The starting design is a nanobody directed at haloacid dehalogenase.

Target sequence: MSSPLCLLFDSDGTLVDSEILLAQVMAEVLPSFGLPFTAEQYMEEFRGVRFLTIVLTLEERHDALDDERRQHLEQQMRRRMEERMREELQAIAGMAEALDVLGVHPKAVVSNGPERKIRCAMESTGLGRHFGDNLFSAYSLGVWKPDPALYLIAAESMGHAPEHCVVIDDAAVGVAAGLEAGMQVIHLNHFPDTEMTPEGAIAIHHASELPAAIARLAQGSPVTA

Starting nanobody: EVQLVESGGGLVQPGGSLRLSCTTSTSIELLELIGWYRQAPGKQRELVASIEYLGKKEYADSMKGRFTISRDNARNTVFLEMNNLTTEDTAVYYCNANIDIILDLSDRYWGQGTQVTVSS

Predicted complex (target, then binder):
């Protein structure tokens, strides 16, 4: 009988599908500031790009915003994003079901985002029932991915050694942090045709694959090379 | 690019008070979260206090009751008022700001830090 593993989940892009919602909000807001934009353009060209870099790129292509209009754009983006996250944020496809069958494993959320946004995401999707108060924010701890300290502090707080922890993360910075922490890493790779999974991490491409991957690791990963 | 300039550090006796300031090159209303962190020699950097753009404040447990964070939007400045200082508060204090609409891809900015030394 295998011992439970400590599961350390990223939030955005792993537990909750906030990126598609961001793409939709940008498509709603940016055109009213003279910056034509679509959700498809976000997904094709701007995945993983910082918000201010996207805006500056669009200003170069179209018309520059003065400081006052840029401030209004950012304020409207923040208000609309928060409003739509509370109303429309969805779990990553298959993740709620995966979590329902992983109940034996202690679990935490470990994110580069502020604690307020982690809590909002957990409340809006109902996934918070799986994590309780085990939410670890880089902003509260003072360290950010790809620094492995974020995952190491979370593991210690959960009472588990790194070799008994599994990181589940969709982003390169989180995968790198987990590997450097000496943990097992499952990369939820949404885009396997264009994004590579680093050596040392286990790739899955849908959340429904997660329970089987965890079960294999809980049995001591007998096929690790 | 956001520039953050800390000031107000210095040498103070135990039991004394200091007020730190962090002036930003952009409107504080554009910052999702701005806060104070500190790092003592040989220690991990830790949160001291933070304030969100809507005004909600967070304090590390050990700072509650002794430290107060506040802001002046007109001056683009965030303050940390530190009271009843002890030698345990000796550290470099850093201002950090974030324009975090969503996702881990937000822009994060650090100041150069200001030294606070508490000694008799």
């Amino acid at each position: 009988m295998s011992s439970p593993l400590c599961l350390l989940f990223d939030s955005d892009g792993t537990l909750v599908d906030s990126e598609i919602l961001l793409a939709q909000v940008m498509a709603e807001v940016l055109p009213s500031f003279g910056l034509p934009f679509t959700a498809e353009q976000y997904m094709e060209e701007f995945r993983g790009v910082r918000f201010l870099t996207i805006v500056l790129t669009l200003e170069e292509r179209h018309d520059a915003l003065d400081d006052e209009r840029r401030q209004h754009l950012e304020q409207q983006m923040r208000r609309r994003m928060e409003e739509r996250m509370r109303e429309e944020l969805q779990a990553i496809a298959g993740m709620a079901e995966a979590l329902d069958v992983l109940g034996v494993h202690p679990k935490a959320v470990v994110s580069n985002g502020p604690e307020r946004k982690i809590r909002c995401a957990m409340e809006s999707t109902g996934l918070g029932r799986h994590f309780g108060d085990n939410l670890f924010s880089a902003y509260s701890l003072g360290v950010w991915k790809p620094d492995p300290a974020l995952y190491l502090i979370a593991a210690e707080s959960m009472g588990h050694a790194p070799e008994h922890c599994v990181v589940i993360d969709d982003a390169a910075v989180g995968v790198a942090a987990g590997l450097e922490a000496g943990m097992q890493v499952i990369h939820l790779n949404h885009f396997p045709d264009t994004e590579m999974t680093p050596e040392g991490a286990i790739a899955i491409h849908h959340a429904s694959e997660l329970p089987a991957a965890i079960a294999r690791l809980a049995q001591g990963s007998p096929v690790t090379a | 690019e956001v520039q953050l300039v800390e000031s107000g550090g210095g040498l103070v006796q135990p039991g004394g008070s200091l007020r730190l300031s962090c002036t930003t090159s952009t409107s504080i209303e554009l910052l999702e979260l701005i806060g104070w962190y500190r790092q003592a020699p040989g220690k991990q950097r830790e949160l001291v206090a933070s304030i969100e753009y809507l005004g909600k404040k967070e304090y590390a447990d050990s700072m509650k009751g002794r430290f107060t964070i506040s802001r002046d939007n007109a001056r683009n400045t965030v303050f940390l008022e530190m009271n009843n200082l002890t030698t345990e508060d000796t550290a470099v204090y850093y201002c950090n700001a974030n324009i975090d609409i969503i996702l881990d891809l937000s822009d994060r900015y650090w100041g150069q830090g200001t030294q606070v030394t508490v000694s008799s």

The nanobody's CDR3 reaches among the target's loops and against its helical residues Leu22, Phe51 and Met77. CDR1 and CDR2 meet target Arg78 and Arg116, while the framework rests on target Tyr139 and Trp144. Every structure and binding outcome here comes from computation rather than measurement. Each step alters the best design so far, called the reference, and all substitutions are in the binder.

Problem 1. Ile101His and Arg108Trp alter CDR3, where the isoleucine touches target Phe51, Met77, Arg78 and Met81, and the arginine target Tyr139 and Trp144. Is binding predicted to be tighter or looser?

Solution. Looser, so the reference stays. No reliable pose emerges. Lost hydrophobic packing may be responsible, but the two effects cannot be separated.

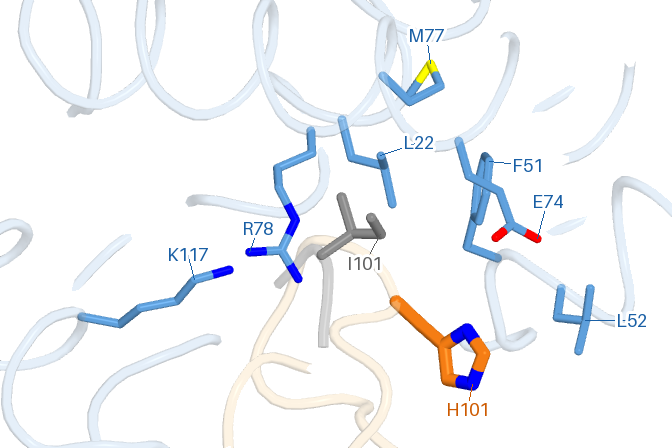
Ile101His near target Phe51, Met77 and Arg78, with the old side chain gray, the new one orange and target residues blue. Dashes in these pictures mark polar contacts in a single prediction; a bond that most other predictions lack is treated as absent in the text.

Problem 2. Glu29Gln neutralizes a CDR1 residue that grazes target Arg78. Where does the variant stand in predicted binding?

Solution. Behind the reference. Its placement is uncertain; the glutamate may offer useful attraction to the arginine.

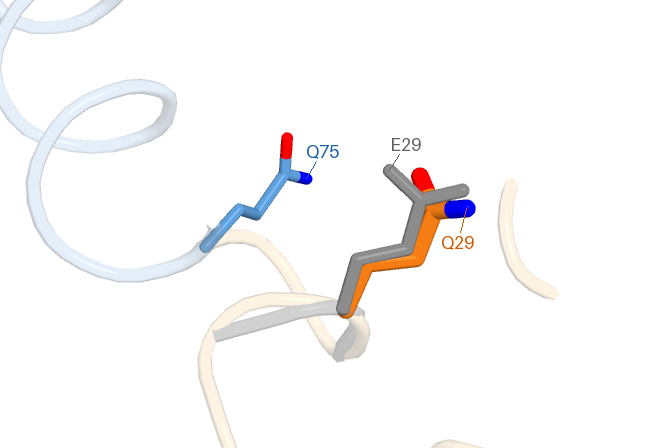
Glu29Gln, overlaid on the earlier pose, near target Gln75.

Problem 3. Asp104Lys and Arg108Leu change CDR3. The aspartate lies near target Asp10 and Asp12, the arginine against target Tyr139 and Trp144. Is the modelled hold reduced?

Solution. No, it becomes firmer, and both substitutions carry forward. Lys104 forms a salt bridge with target Asp170 and a backbone hydrogen bond to target Asp12, while Leu108 still touches target Trp144. Replacing repulsion with attraction in this acidic pocket probably helps, though neither substitution is tested alone.

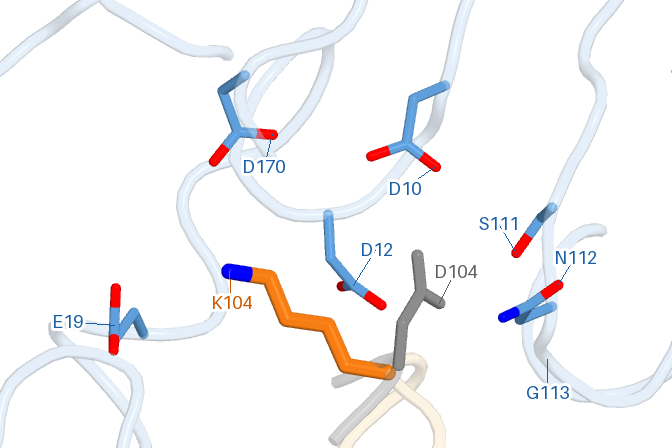
Asp104Lys among target Asp10, Asp12 and Asp170.

Problem 4. Glu32Arg reverses a CDR1 charge that pairs with target Arg78, Arg116 and Lys117. Would predicted binding differ?

Solution. Yes, it is far weaker, with no dependable pose. Arginine likely turns those salt bridges into repulsion.

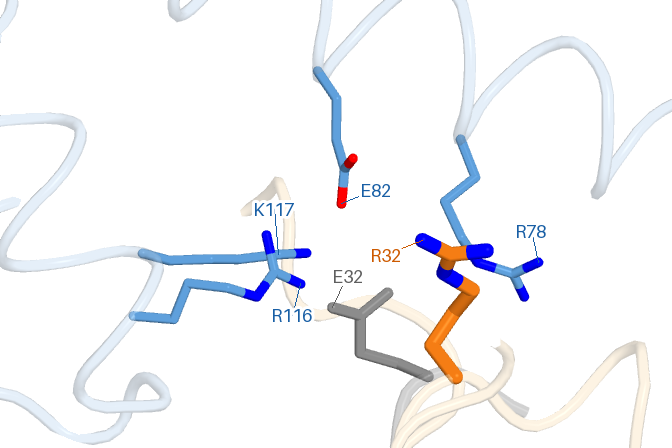
Glu32Arg, overlaid on the earlier pose, near target Arg78, Arg116 and Lys117.

Problem 5. Ile101Gln puts an amide where isoleucine nestles against target Phe51, Arg78 and Met81. Is it a predicted improvement?

Solution. No, it is a large setback. The complex cannot be modelled with confidence, and a polar group presumably suits this greasy surface poorly.

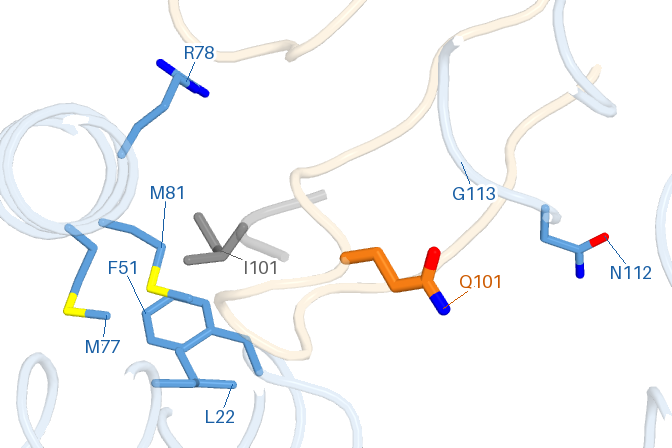
Ile101Gln, overlaid on the earlier pose, near target Phe51, Arg78 and Met81.

Problem 6. Leu103Asn replaces a CDR3 leucine that touches target Asp12, Met85 and Lys117, its backbone hydrogen-bonded to that aspartate. Might poorer binding be expected?

Solution. No; predicted binding is similar, and the reference stays. Asn103 rests against target Gly113 instead, suggesting that the leucine's contacts are dispensable.

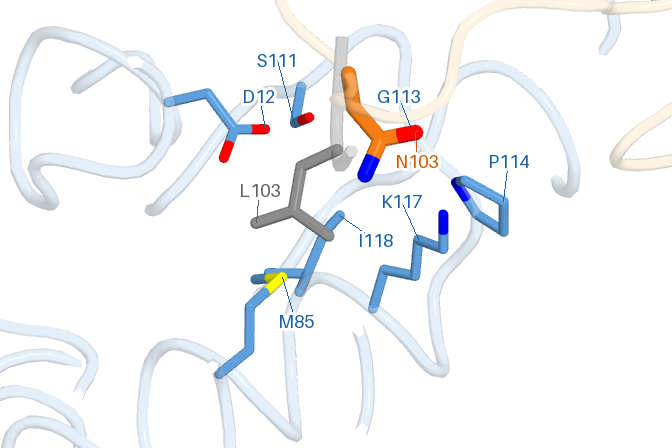
Leu103Asn beside target Asp12, Gly113 and Lys117.

Problem 7. Leu105Arg and Tyr109Asp add charges at CDR3 positions with no consistent target contact. Does modelled binding tighten or loosen?

Solution. It loosens greatly, leaving no trustworthy pose. The contacts do not explain this; the loop's own shape may suffer.

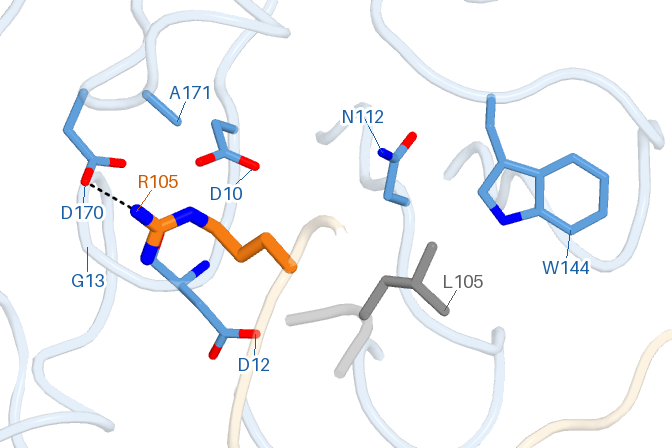
Leu105Arg near target Asp10, Trp144 and Asp170.

Problem 8. Tyr53Phe changes a CDR2 residue that leans on target Arg78 and hydrogen-bonds to target Glu82. Ile101Thr accompanies it, at the contact with target Phe51, Arg78 and Met81. Where do the predictions place this pair?

Solution. Far behind the reference, without a settled pose. Losing the tyrosine's hydroxyl, the isoleucine's packing or both could account for it.

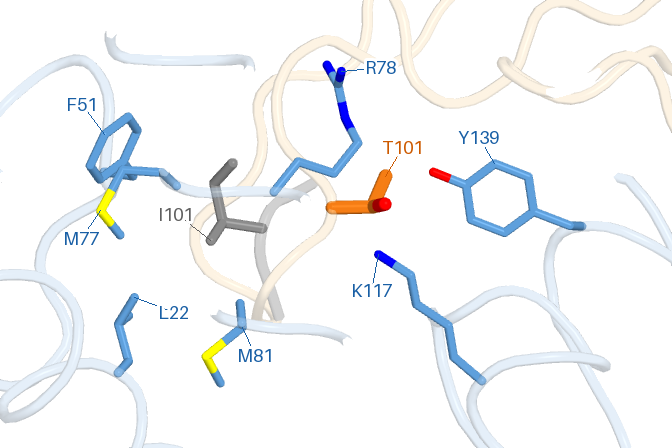
Ile101Thr, overlaid on the earlier pose, near target Phe51, Arg78 and Met81.

Problem 9. Ile101Gly removes the side chain lying against target Phe51, Arg78 and Met81, while Leu105Ile reshapes one with no steady partner. Does the predicted hold weaken?

Solution. Yes, it is reduced. The binder shifts: Gly101 makes a backbone hydrogen bond to target Lys117, Leu103 leaves that lysine, and Ile105 just brushes target Asn112. These contacts probably fail to replace the lost packing, though either substitution could contribute.

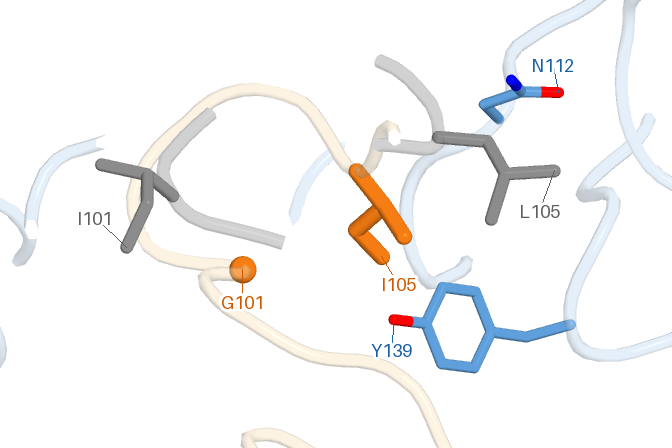
Ile101Gly and Leu105Ile with target Asn112 and Tyr139, the old binder overlaid on the new pose.

Problem 10. Asp107Leu replaces a CDR3 aspartate that forms a salt bridge with target Arg50. Would computed binding change?

Solution. Yes, it becomes much weaker, and the pose is unresolved. The likely cause is that leucine cannot pair with the arginine's charge.

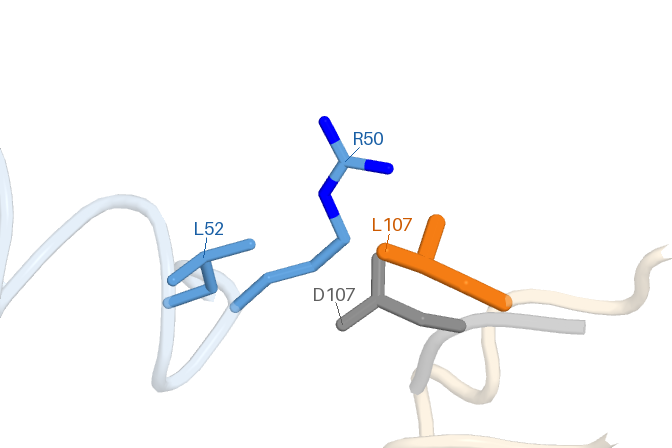
Asp107Leu beside target Arg50 and Leu52.

Problem 11. Leu103Glu introduces an acid where leucine meets target Asp12, Met85 and Lys117. Does it improve predicted binding?

Solution. Yes, and the variant becomes the reference. Glu103 lies against target Gly113 and Pro114 and forms a salt bridge with target Lys117. Since neutral asparagine brings no gain here, the charge is probably what helps.

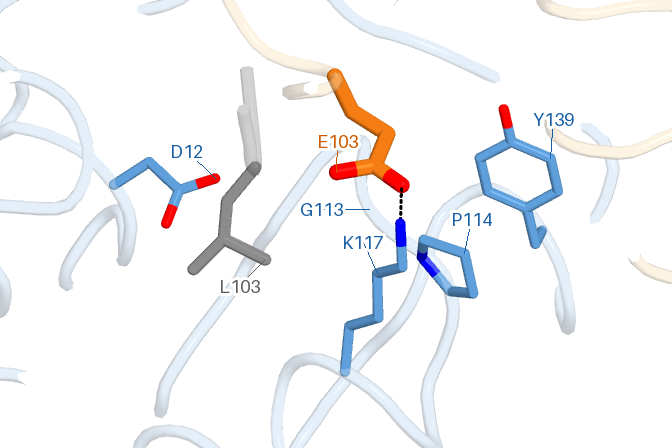
Leu103Glu near target Gly113, Pro114 and Lys117, the old binder overlaid on the new pose.

Problem 12. Ile99Arg changes a CDR3 residue that touches target Leu52 and makes a backbone hydrogen bond to target Arg78. Should binding be expected to suffer?

Solution. No; better binding is predicted, and the substitution is kept. Arg99 retains the contact with target Leu52 and adds a salt bridge to target Glu74. Its long stem apparently preserves packing while its tip reaches the acid.

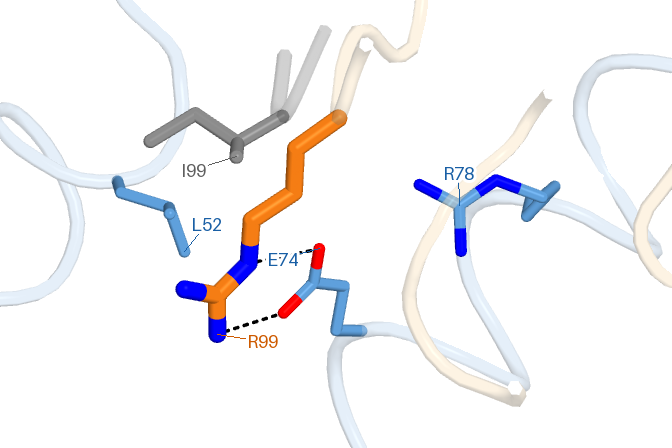
Ile99Arg with target Leu52, Glu74 and Arg78.

Problem 13. Ile102Phe enlarges a CDR3 side chain adjoining target Glu19, Leu22 and Met81. Is the computed binding tighter or looser?

Solution. Neither; it is about the same, so isoleucine stays. The ring trades target Met81 for target Asp12 and Ser18, seemingly an even exchange.

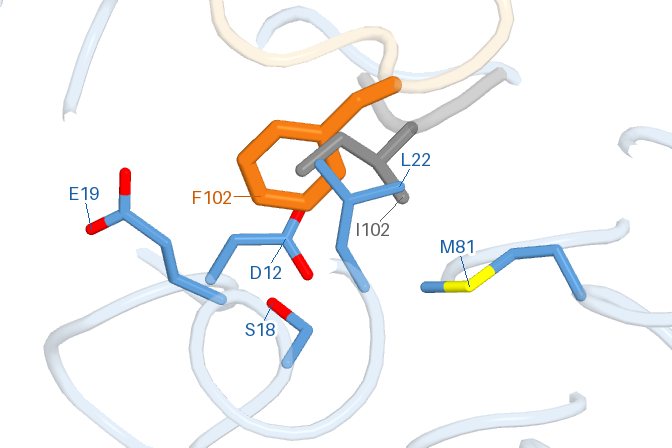
Ile102Phe among target Asp12, Ser18, Glu19, Leu22 and Met81.

Problem 14. Ile101Leu and Ile102Pro alter neighbors that together cover target Glu19, Leu22, Phe51, Arg78 and Met81. Where does their predicted binding fall?

Solution. Behind the reference. Leu101 touches target Met77 and Arg78, and Pro102 only target Leu22. Losing target Phe51 and Met81 may matter, as may proline's constraint on the backbone.

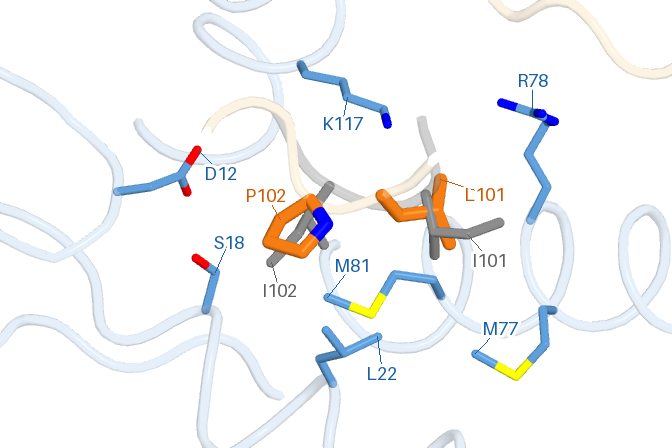
Ile101Leu and Ile102Pro near target Leu22, Met77, Arg78 and Met81.

Problem 15. Leu33Val shortens a CDR1 residue against target Pro114 and Tyr139, and Asn96Lys changes a CDR3 residue skimming target Tyr139 and Trp144. Is the modelled grip reduced?

Solution. Yes, it is. Val33 keeps both partners and Lys96 meets target Trp144, but binder Leu108 loses target Tyr139. These small changes offer no clear explanation.

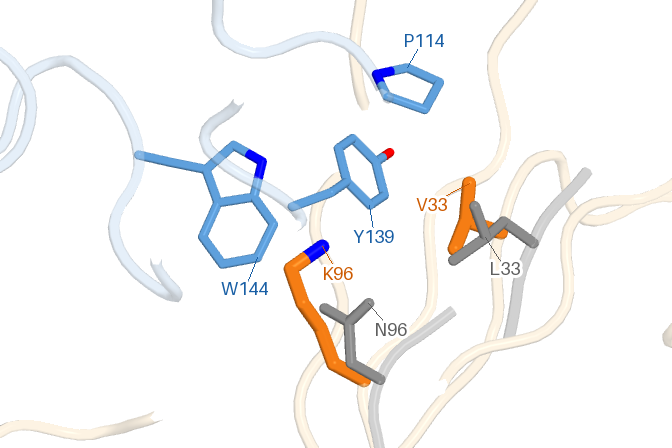
Leu33Val and Asn96Lys beside target Pro114, Tyr139 and Trp144.

Problem 16. Leu108Phe places a ring where leucine contacts target Tyr139 and Trp144. Would predicted binding be any different?

Solution. Essentially no, and leucine remains. Phe108 touches only target Trp144, so the extra bulk appears to add little.

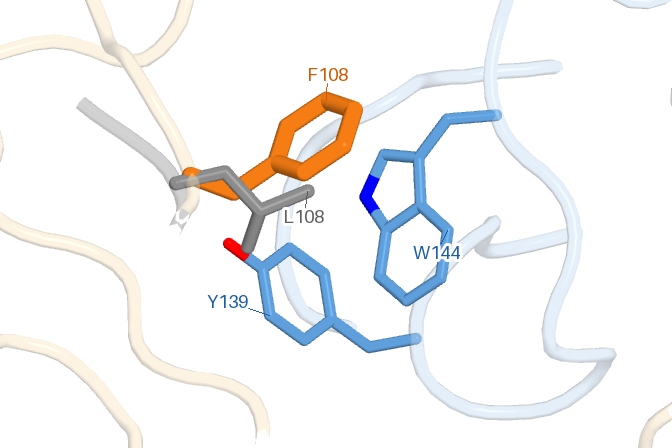
Leu108Phe with target Tyr139 and Trp144.

Problem 17. Leu33Trp enlarges the residue against target Pro114 and Tyr139, while Ser106Pro replaces a CDR3 serine whose backbone hydrogen-bonds to target Arg50. Is the pair a predicted improvement?

Solution. Yes, and both are kept. In a shifted pose, Trp33 rests on target Tyr139, and Pro106 keeps the hydrogen bond while gaining target Trp144. Binder Lys56 now touches target Arg116, which loses its salt bridge to binder Glu32. Aromatic packing or a stiffer loop may help, but neither substitution can be credited alone.

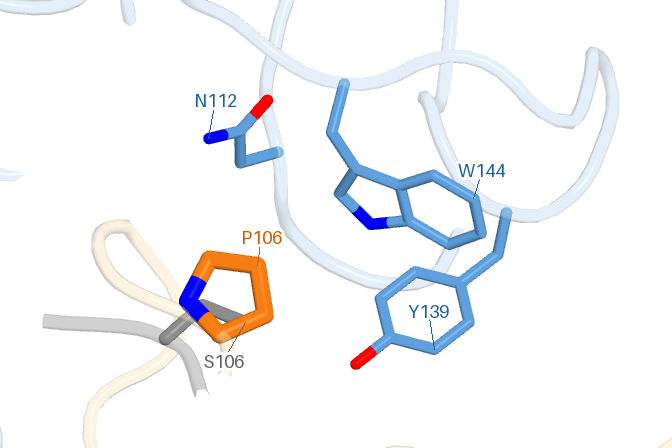
Ser106Pro near target Asn112, Tyr139 and Trp144.

The best design overall carries Leu33Trp, Ile99Arg, Leu103Glu, Asp104Lys, Ser106Pro and Arg108Leu. It is predicted to bind far better than the starting nanobody, with a confidently modelled interface.

Final nanobody: EVQLVESGGGLVQPGGSLRLSCTTSTSIELLEWIGWYRQAPGKQRELVASIEYLGKKEYADSMKGRFTISRDNARNTVFLEMNNLTTEDTAVYYCNANRDIIEKLPDLYWGQGTQVTVSS

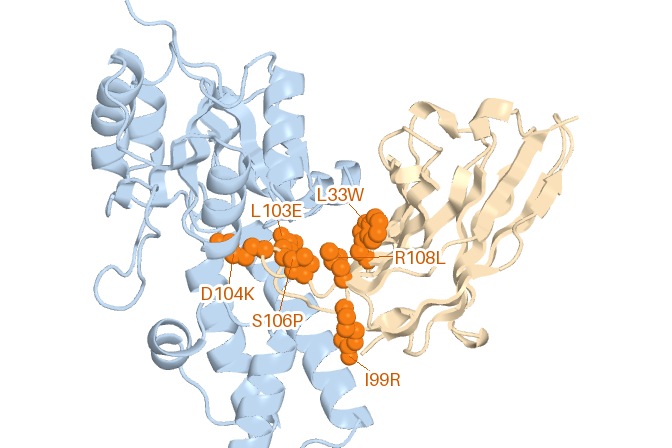
The final complex, with the target pale blue, the binder pale orange and side chains that differ from the start as orange spheres.

The predictions favor matching the target's charges patch by patch. Acids suit binder position 32, facing target Arg78 and Lys117, position 103, facing the same lysine, and position 107, beside target Arg50. Bases suit binder position 99, reaching target Glu74, and probably 104, which ends up paired with target Asp10 and Asp170.

They also favor isoleucine at binder position 101, against target Phe51 and Met77, and sizable hydrophobic side chains at 102 and 108, against target Leu22 and Trp144 respectively. Binder Trp33 and Pro106 are supported only as a pair. The predictions disfavor reversing the binder's charge at 32, removing it at 29 or 107, making 101 polar or tiny, and introducing Arg105 with Asp109.